Student: The target is a PA2817 family protein from Teredinibacter: MSDVLGAEYRDFHQQLVIELQAKIKTLPPFNSTETGIIDPDNALFVTRLNALASDLNAQEDGVPLGQWLVSNVIMRYPHITPEIPRDLFWFFGGDCMHFLGEEEIEKFQQLEEAFHDNTATSDNPHTYASLRTALFGVRKLFKAP

The starting design is a 67-residue minibinder: SIPKEIDRIEFKFRIESKRLQKDYFRERRELEEEGEDEEIEELDEEYEEEFEELIEEFFEEIEEALQ

Structure prediction before any mutation:
């Protein structure tokens, strides 16, 4: 499918992944400085997180990779789960969608509809981030510290 | 215009696909927790049929927009 929402939409989510990457690296077990040998499962996770953060929009691999990362956080690193912005559950889709409530899904749909219509019809279009603030409020926008 | 119509059709398909996925994966997880293997098979078949219907509608709308 073509990219119907455009580069601004993709860049917004790319930034969320970069911010998540930085936050994860401050949390156990990824904040360790004591050994040069790291658990192979933790190393694989970091490798794939780095790959996703470097180019979320790379081909078709970004969405499946994002779904894998979310699943691994939930199963293996539950203390990190609260740091995942809800937007990424919506963005990656698939299995990630069942973590969102019905009200959240409606708001993400409204946000995408508003952004899509705004860029098509407005003389002074709002950014995706500003429309998100209007629909979700500031607190939900910055759920991931 | 034709590009605007195609853009609208693609956006509609995106939204409908995401809602179908949410319903499917949530229900599938519930059945997996209950160990209902036969019902999982039926659910997978139903999902495939529903998704195929969405794809057919998408291509039909695209074809109409191009004519």
């Amino acid at each position: 499918m073509s990219d119907v929402l455009g580069a601004e939409y993709r860049d917004f989510h790319q930034q969320l992944v970069i911010e998540l990457q930085a936050k994860i690296k401050t949390l156990p077990p990824f904040n360790s400085t004591e050994t040069g040998i790291i658990d192979p499962d933790n190393a694989l996770f970091v490798t794939r997180l780095n790959a996703l953060a470097s180019d979320l929009n790379a081909q078709e691999d970004g969405v499946p990779l994002g779904q894998w990362l979310v699943s691994n956080v939930i199963m293996r690193y539950p203390h990190i789960t609260p740091e995942i912005p809800r937007d990424l559950f919506w963005f990656f889709g698939g299995d990630c969608m069942h973590f969102l409530g019905e009200e959240e899904i409606e708001k993400f749909q409204q946000l995408e509809e508003a952004f899509h219509d705004n860029t098509a019809t407005s003389d002074n279009p709002h950014t995706y981030a500003s429309l998100r603030t209007a629909l979700f409020g500031v607190r939900k926008l910055f759920k991931a510290p | 215009s034709i590009p605007k119509e195609i853009d609208r059709i693609e956006f509609k398909f995106r939204i409908e696909s995401k809602r179908l996925q949410k319903d499917y994966f949530r229900e599938r997880r519930e059945l997996e927790e209950e160990g209902e293997d036969e019902e999982i098979e039926e659910l997978d078949e139903e999902y495939e049929e529903e998704f195929e219907e969405l794809i057919e509608e998408f291509f039909e709308e695209i074809e109409e927009a191009l004519q």

Where do they meet?

Tutor: The binder's first helix lies across target helices and loops. The site offers nonpolar side chains such as V4, L5, W90, M97 and I105, alongside acidic D95, E102, E112 and E113. Every structure and binding outcome here is computed, with no experiment behind it.

Student: Binder E10 grazes target V4, while R14 contacts target L5, hydrogen-bonds to Y9 and forms a salt bridge with E112. If we make E10→N/R14→K, do we lose affinity?

Tutor: Yes, predicted affinity falls, and no reliable pose emerges. Lysine keeps the charge but may not bridge both polar partners as arginine does. Either substitution could be responsible.

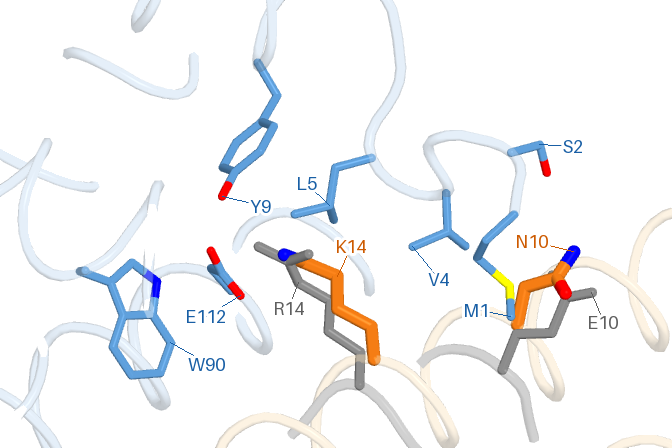
E10→N/R14→K near target V4, Y9 and E112, with old side chains gray, new ones orange and target residues blue. Dashes in these pictures mark polar contacts in a single prediction; only those that persist from model to model count as bonds in the text.

Student: Binder F13 rests on target M1. How does binding shift, if at all, when it changes along with that arginine, in F13→Y/R14→L?

Tutor: It shifts downward in the prediction, again without a dependable pose. Leucine cannot supply arginine's hydrogen bond or salt bridge, a plausible cause.

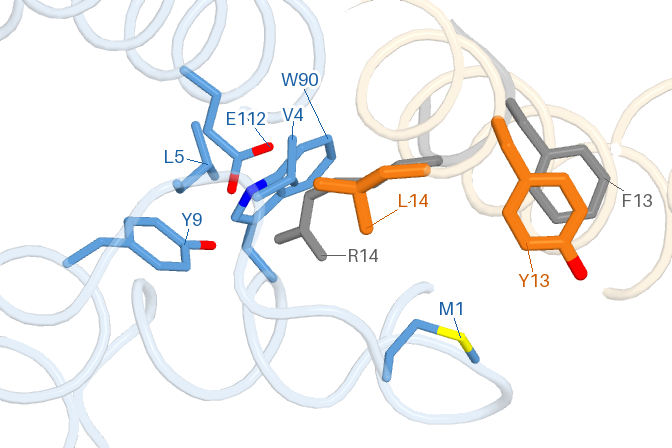
F13→Y/R14→L near target M1, Y9 and E112.

Student: If F13→Y alone were made, would binding suffer?

Tutor: No, it is expected to hold steady. Tyrosine has no lasting target contact, so touching M1 seems dispensable, which points to R14→L for the previous loss. The starting design stays.

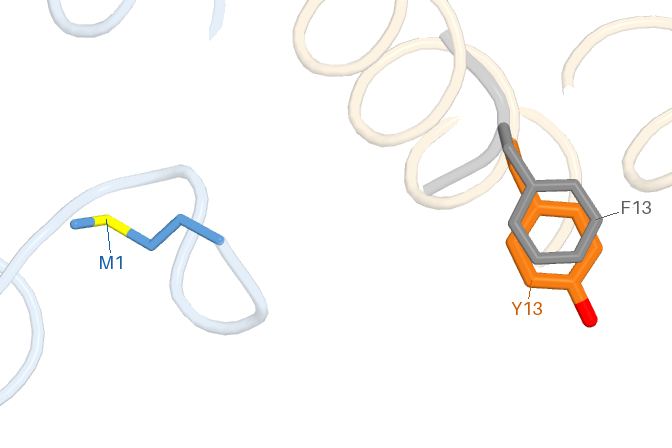
F13→Y beside target M1.

Student: Binder D7 leans on target H116 and hydrogen-bonds to it. So if I introduce D7→T, does binding go down?

Tutor: No, predicted binding holds steady. Threonine touches target V4 instead, perhaps an even trade, and is not kept.

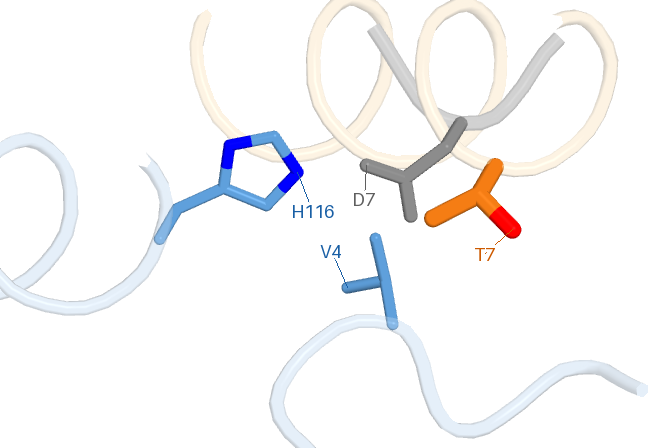
D7→T with target V4 and H116.

Student: Binder F11 sits among target V4, L5, E112, E113 and H116. Suppose someone swapped in D7→S/F11→L. Would that be an upgrade?

Tutor: Yes, a large predicted upgrade, making this the best design so far. S7 keeps the hydrogen bond to target H116, and L11 keeps phenylalanine's neighbours. Binder K4 now reaches target A120, and binder R8 meets target H116 and pairs with D117. Binder R14 loses target L5, and binder K22 its salt bridge to target E102. Smaller side chains may let the helix settle better, though neither substitution can be credited alone.

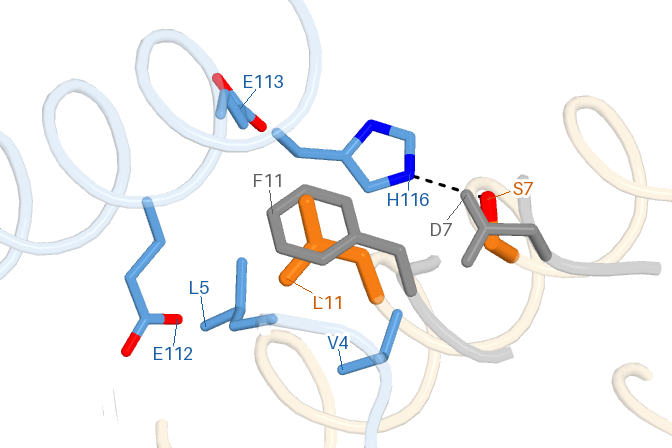
D7→S/F11→L among target V4, L5, E112, E113 and H116.

Student: Binder D37, in the second helix, has no persistent target contact. Compare D37→E with the best design so far: which binds more tightly?

Tutor: Neither; their predictions look equivalent. Glutamate also stays clear of the target, likely explaining the tie, and D37 remains.

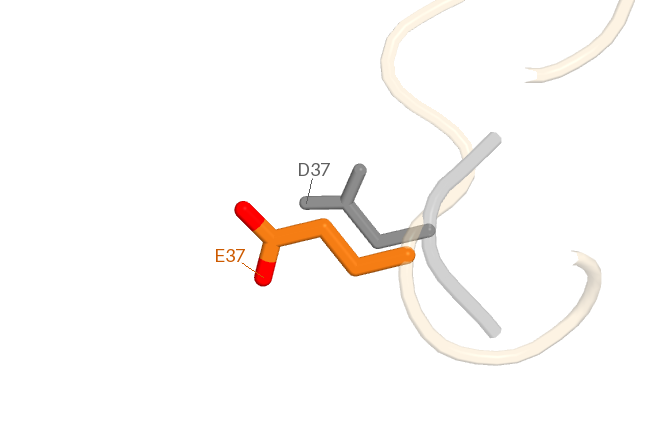
D37→E, with no target residue close enough to draw.

Student: Binder E10 now hydrogen-bonds to target S2 and touches V4, while binder F25 covers target G94 and D95. If we make E10→K/F25→W, do we lose affinity?

Tutor: No, we gain predicted affinity, and both carry forward. K10 retains only target V4, and W25 lies against target D95 and H98. The broader ring may cover more surface, and lysine may suit an acidic target, but this round cannot separate them.

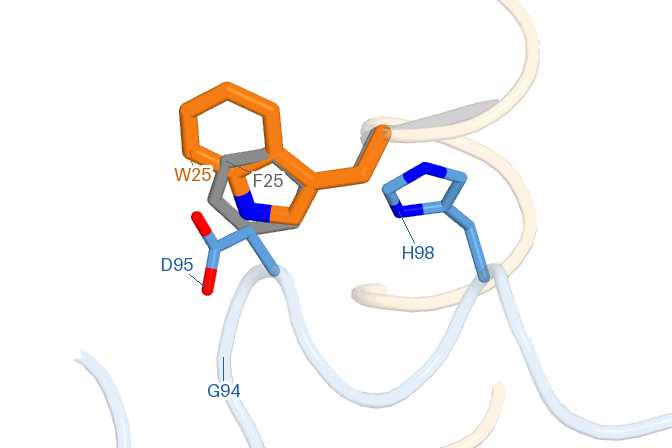
F25→W with target G94, D95 and H98.

Student: Binder R19 pairs with target E102, touches I105 and hydrogen-bonds to Q109. Binder K22 lies along target M97, E102 and I105, bonding to L100's backbone. How does binding shift with R19→Y/K22→V?

Tutor: Sharply downward, as modelled. Y19 keeps target I105 and Q109, and V22 keeps target M97 and I105, but the salt bridge and backbone bond go. Binder R26 picks up both, apparently without compensating, while binder L11 and W25 lose target E112 and H98, respectively.

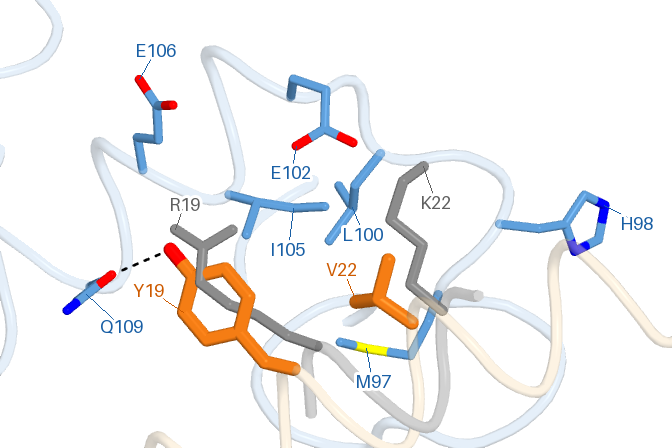
R19→Y/K22→V near target M97, L100, E102, I105 and Q109.

Student: Binder K4 skims target H116, A120 and T121; binder R29 pairs with target D95 and rests on H98. If K4→R/R29→I were made, would binding suffer?

Tutor: No, it would hold steady by prediction, so neither is adopted. R4 contacts target A120, and I29 keeps target H98, which binder W25 loses. The salt bridge to D95 looks optional.

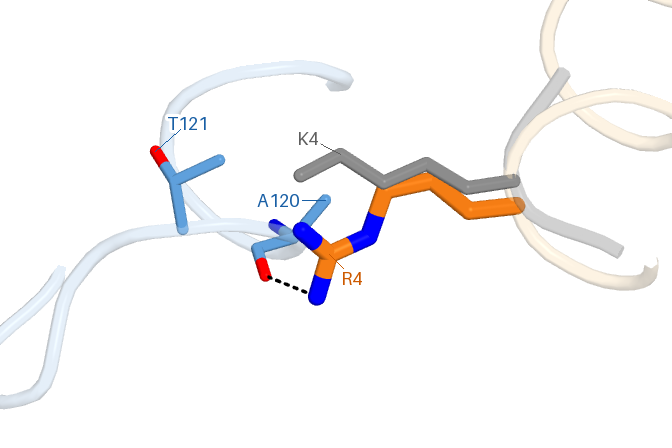
K4→R beside target A120 and T121.

Student: So if I introduce K22→D, replacing the lysine that bonds to target L100, does binding go down?

Tutor: Yes, computed binding drops steeply, leaving no trustworthy pose. Aspartate is short, cannot donate that hydrogen bond, and probably repels target E102.

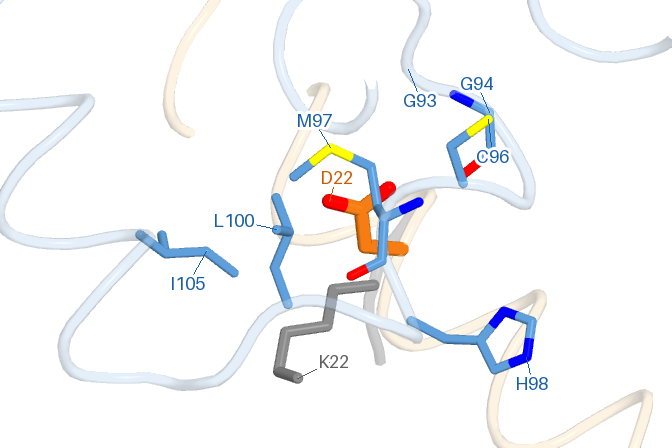
K22→D laid onto the earlier design's pose, near target M97, L100 and I105.

Student: Binder I15 contacts target Q109 and E113; binder Q21 bonds to target G94's backbone and touches M97. Would swapping in I15→S/Q21→M be an upgrade?

Tutor: No, a large predicted downgrade, with the binder's placement uncertain. Serine gives up nonpolar bulk and methionine gives up the hydrogen-bonding amide; either might matter.

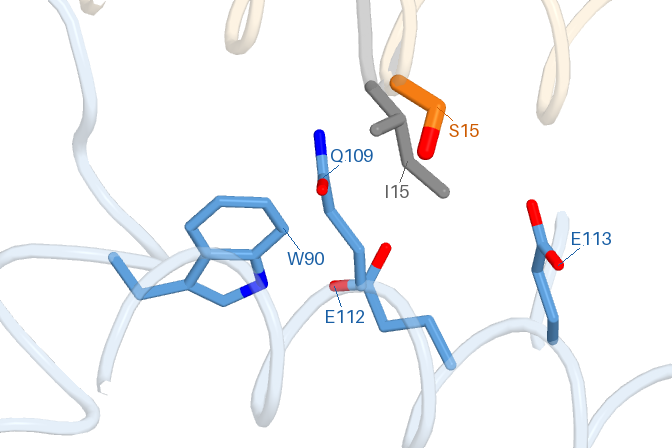
I15→S near target W90, Q109, E112 and E113.

Student: Binder K18 lies against target W90 and M97 and, like K22, bonds to backbone, here W90's. Which binds more tightly, K18→L/K22→T or the best design so far?

Tutor: The best design so far, by a wide predicted margin. The variant finds no convincing pose, perhaps because both long hydrogen-bond donors disappear together.

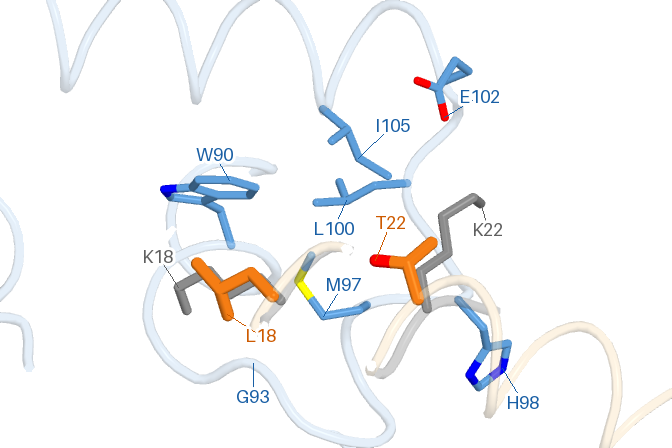
K18→L/K22→T near target W90, M97, L100 and I105.

Student: Binder R26 only brushes target H98. If we make R26→T, do we lose affinity?

Tutor: No, predicted affinity rises, and T26 joins the best design so far. It too merely brushes H98, so the contacts don't explain the gain.

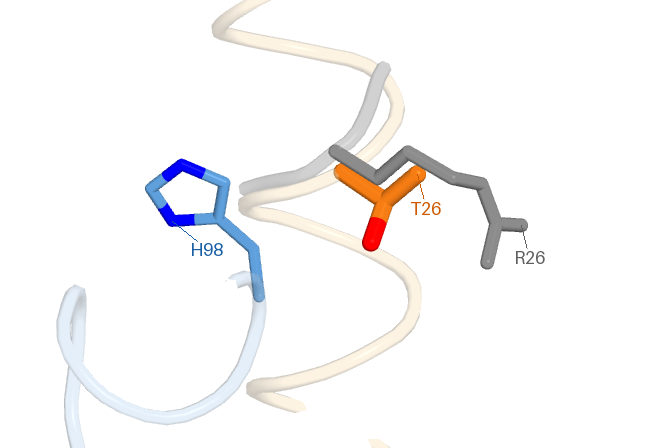
R26→T beside target H98.

Student: Binder R19 still engages target E102, I105 and Q109, and binder Q21 target G94 and M97. How does binding shift with R19→N/Q21→S?

Tutor: It is predicted to shift downward. N19 hardly reaches target I105 and Q109, and S21 keeps its neighbours without the backbone bond. Binder K4 gains a bond to target A120's backbone, but the polar links lost through shortening probably count for more.

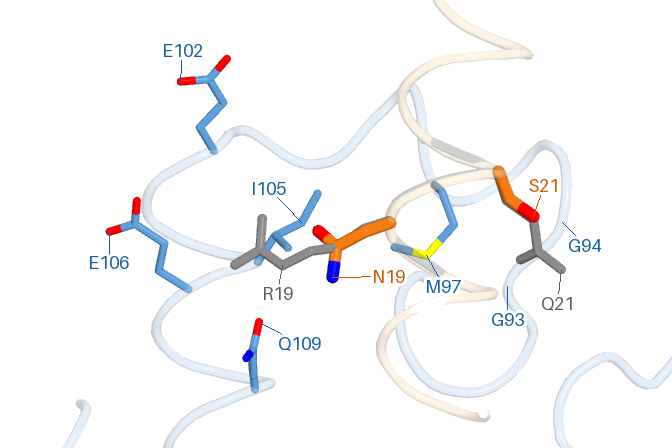
R19→N/Q21→S near target G94, M97, E102, I105 and Q109.

Student: Binder K22 now contacts target M97, I105 and L100, and binder R29 target D95 and H98. If K22→H/R29→V were made, would binding suffer?

Tutor: No, modelled binding would hold steady, and neither is retained. Histidine reproduces lysine's contacts, backbone bond included, which may be why. V29 keeps only target H98, which binder W25 loses.

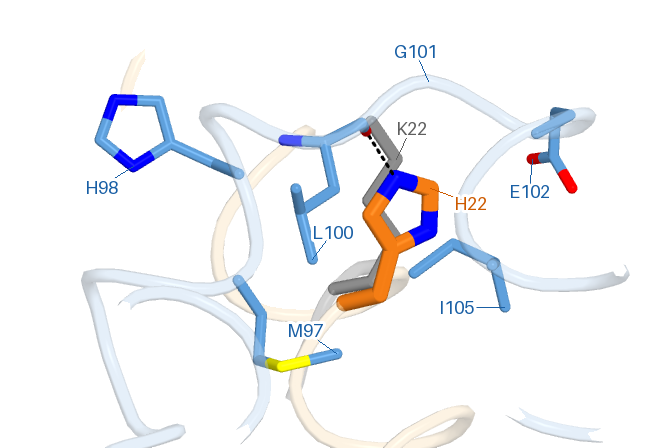
K22→H with target M97, L100 and I105.

Student: So if I introduce K18→R/K22→R at the lysines bonded to target W90 and L100, does binding go down?

Tutor: Yes, it drops in the prediction. Yet both keep their contacts, R18 adds a bond to target F91's backbone, and R22 adds target G101 and a salt bridge with E102. Binder R14 loses its packing against target Y9, so the bulkier tips may nudge the helix, but the contacts give no clear explanation.

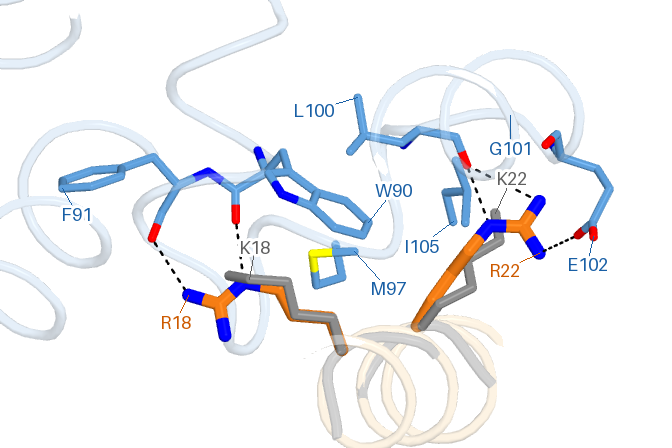
K18→R/K22→R near target W90, F91, L100 and E102.

Student: Suppose someone swapped in K22→Y, where lysine spans target M97, L100 and I105. Would that be an upgrade?

Tutor: No, more of a wash as computed, so lysine stays. Tyrosine lies on target M97, E102 and I105 and bonds to E102's backbone instead. That may offset the packing lost at binder L11, Q21 and W25.

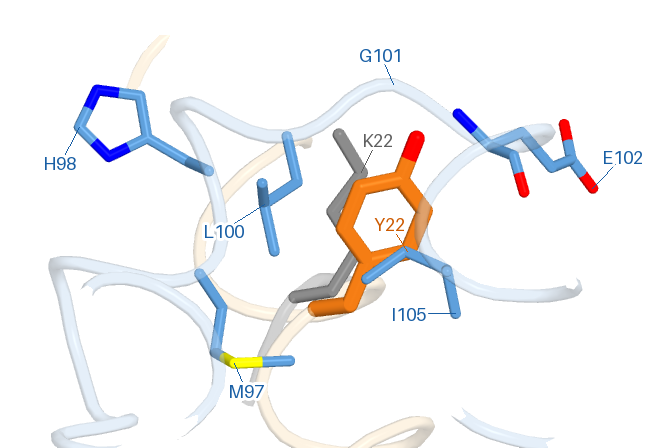
K22→Y with target M97, E102 and I105.

Student: Compare R29→M, replacing the arginine at target D95 and H98, with the best design so far: which binds more tightly?

Tutor: Neither; they are predicted to be equivalent, and arginine stays. Methionine keeps H98 without the salt bridge, again suggesting that charge is unnecessary here.

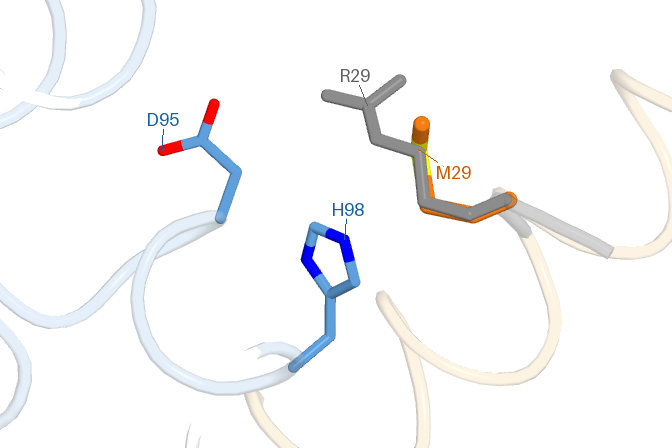
R29→M beside target D95 and H98.

Student: If we make I15→R/R29→L, changing that arginine and the isoleucine against target Q109 and E113, do we lose affinity?

Tutor: Yes, predicted affinity falls sharply, and no pose is credible. Since binder position 29 tolerates other nonpolar residues, I15→R is the likelier cause; arginine may fit poorly despite the nearby acids.

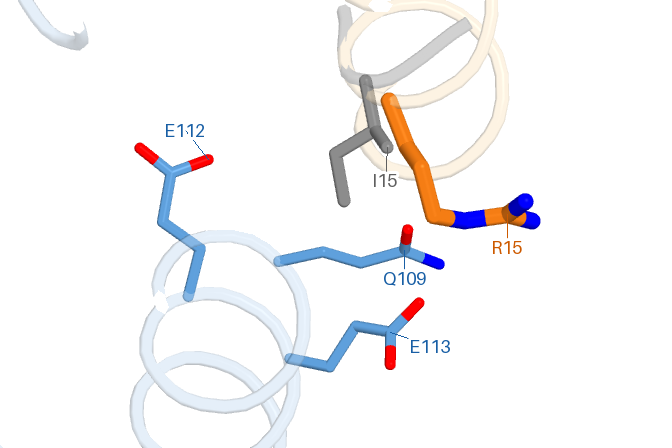
I15→R laid onto the earlier design's pose, near target Q109, E112 and E113.

Student: Which design is best overall?

Tutor: The one carrying D7→S/E10→K/F11→L/F25→W/R26→T, with a confidently modelled interface and far better predicted binding than the start: SIPKEISRIKLKFRIESKRLQKDYWTERRELEEEGEDEEIEELDEEYEEEFEELIEEFFEEIEEALQ

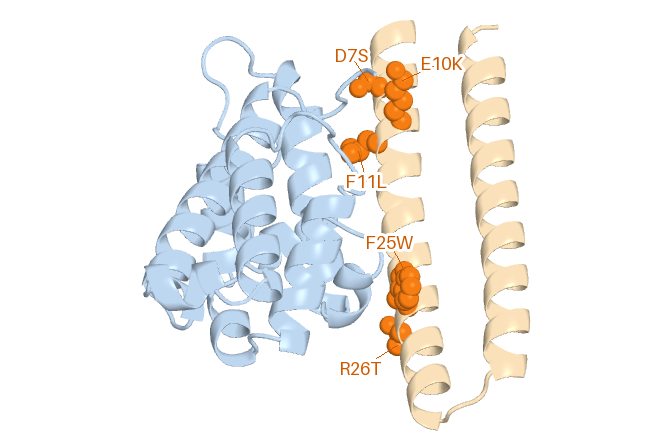
The final complex, target pale blue and binder pale orange, with side chains that differ from the start as orange spheres.

Student: What does this target want from a binder?

Tutor: The predictions favor one helix combining nonpolar packing with long hydrogen-bond donors. At one end they favor small, polar S7 together with L11, by target H116, and nonpolar I15 against target Q109 and E113. Binder R14 reaches target Y9 and E112, and binder R19 target E102 and Q109. Binder K18, Q21 and K22 bond to the target backbone at W90, G94 and L100, respectively, while surrounding M97. Binder W25, favored together with K10, covers target G94, D95 and H98, and threonine is preferred over arginine at 26.

Binder position 22 also accepts histidine or tyrosine, which both pack and hydrogen-bond, and positions 13, 29 and 37 tolerate some change. The predictions argue most directly against aspartate at 22. With less certainty about each residue, since the substitutions come in pairs, they disfavor shortening the donors at 14, 18, 19, 21 and 22, serine or arginine at 15, and arginine at both 18 and 22.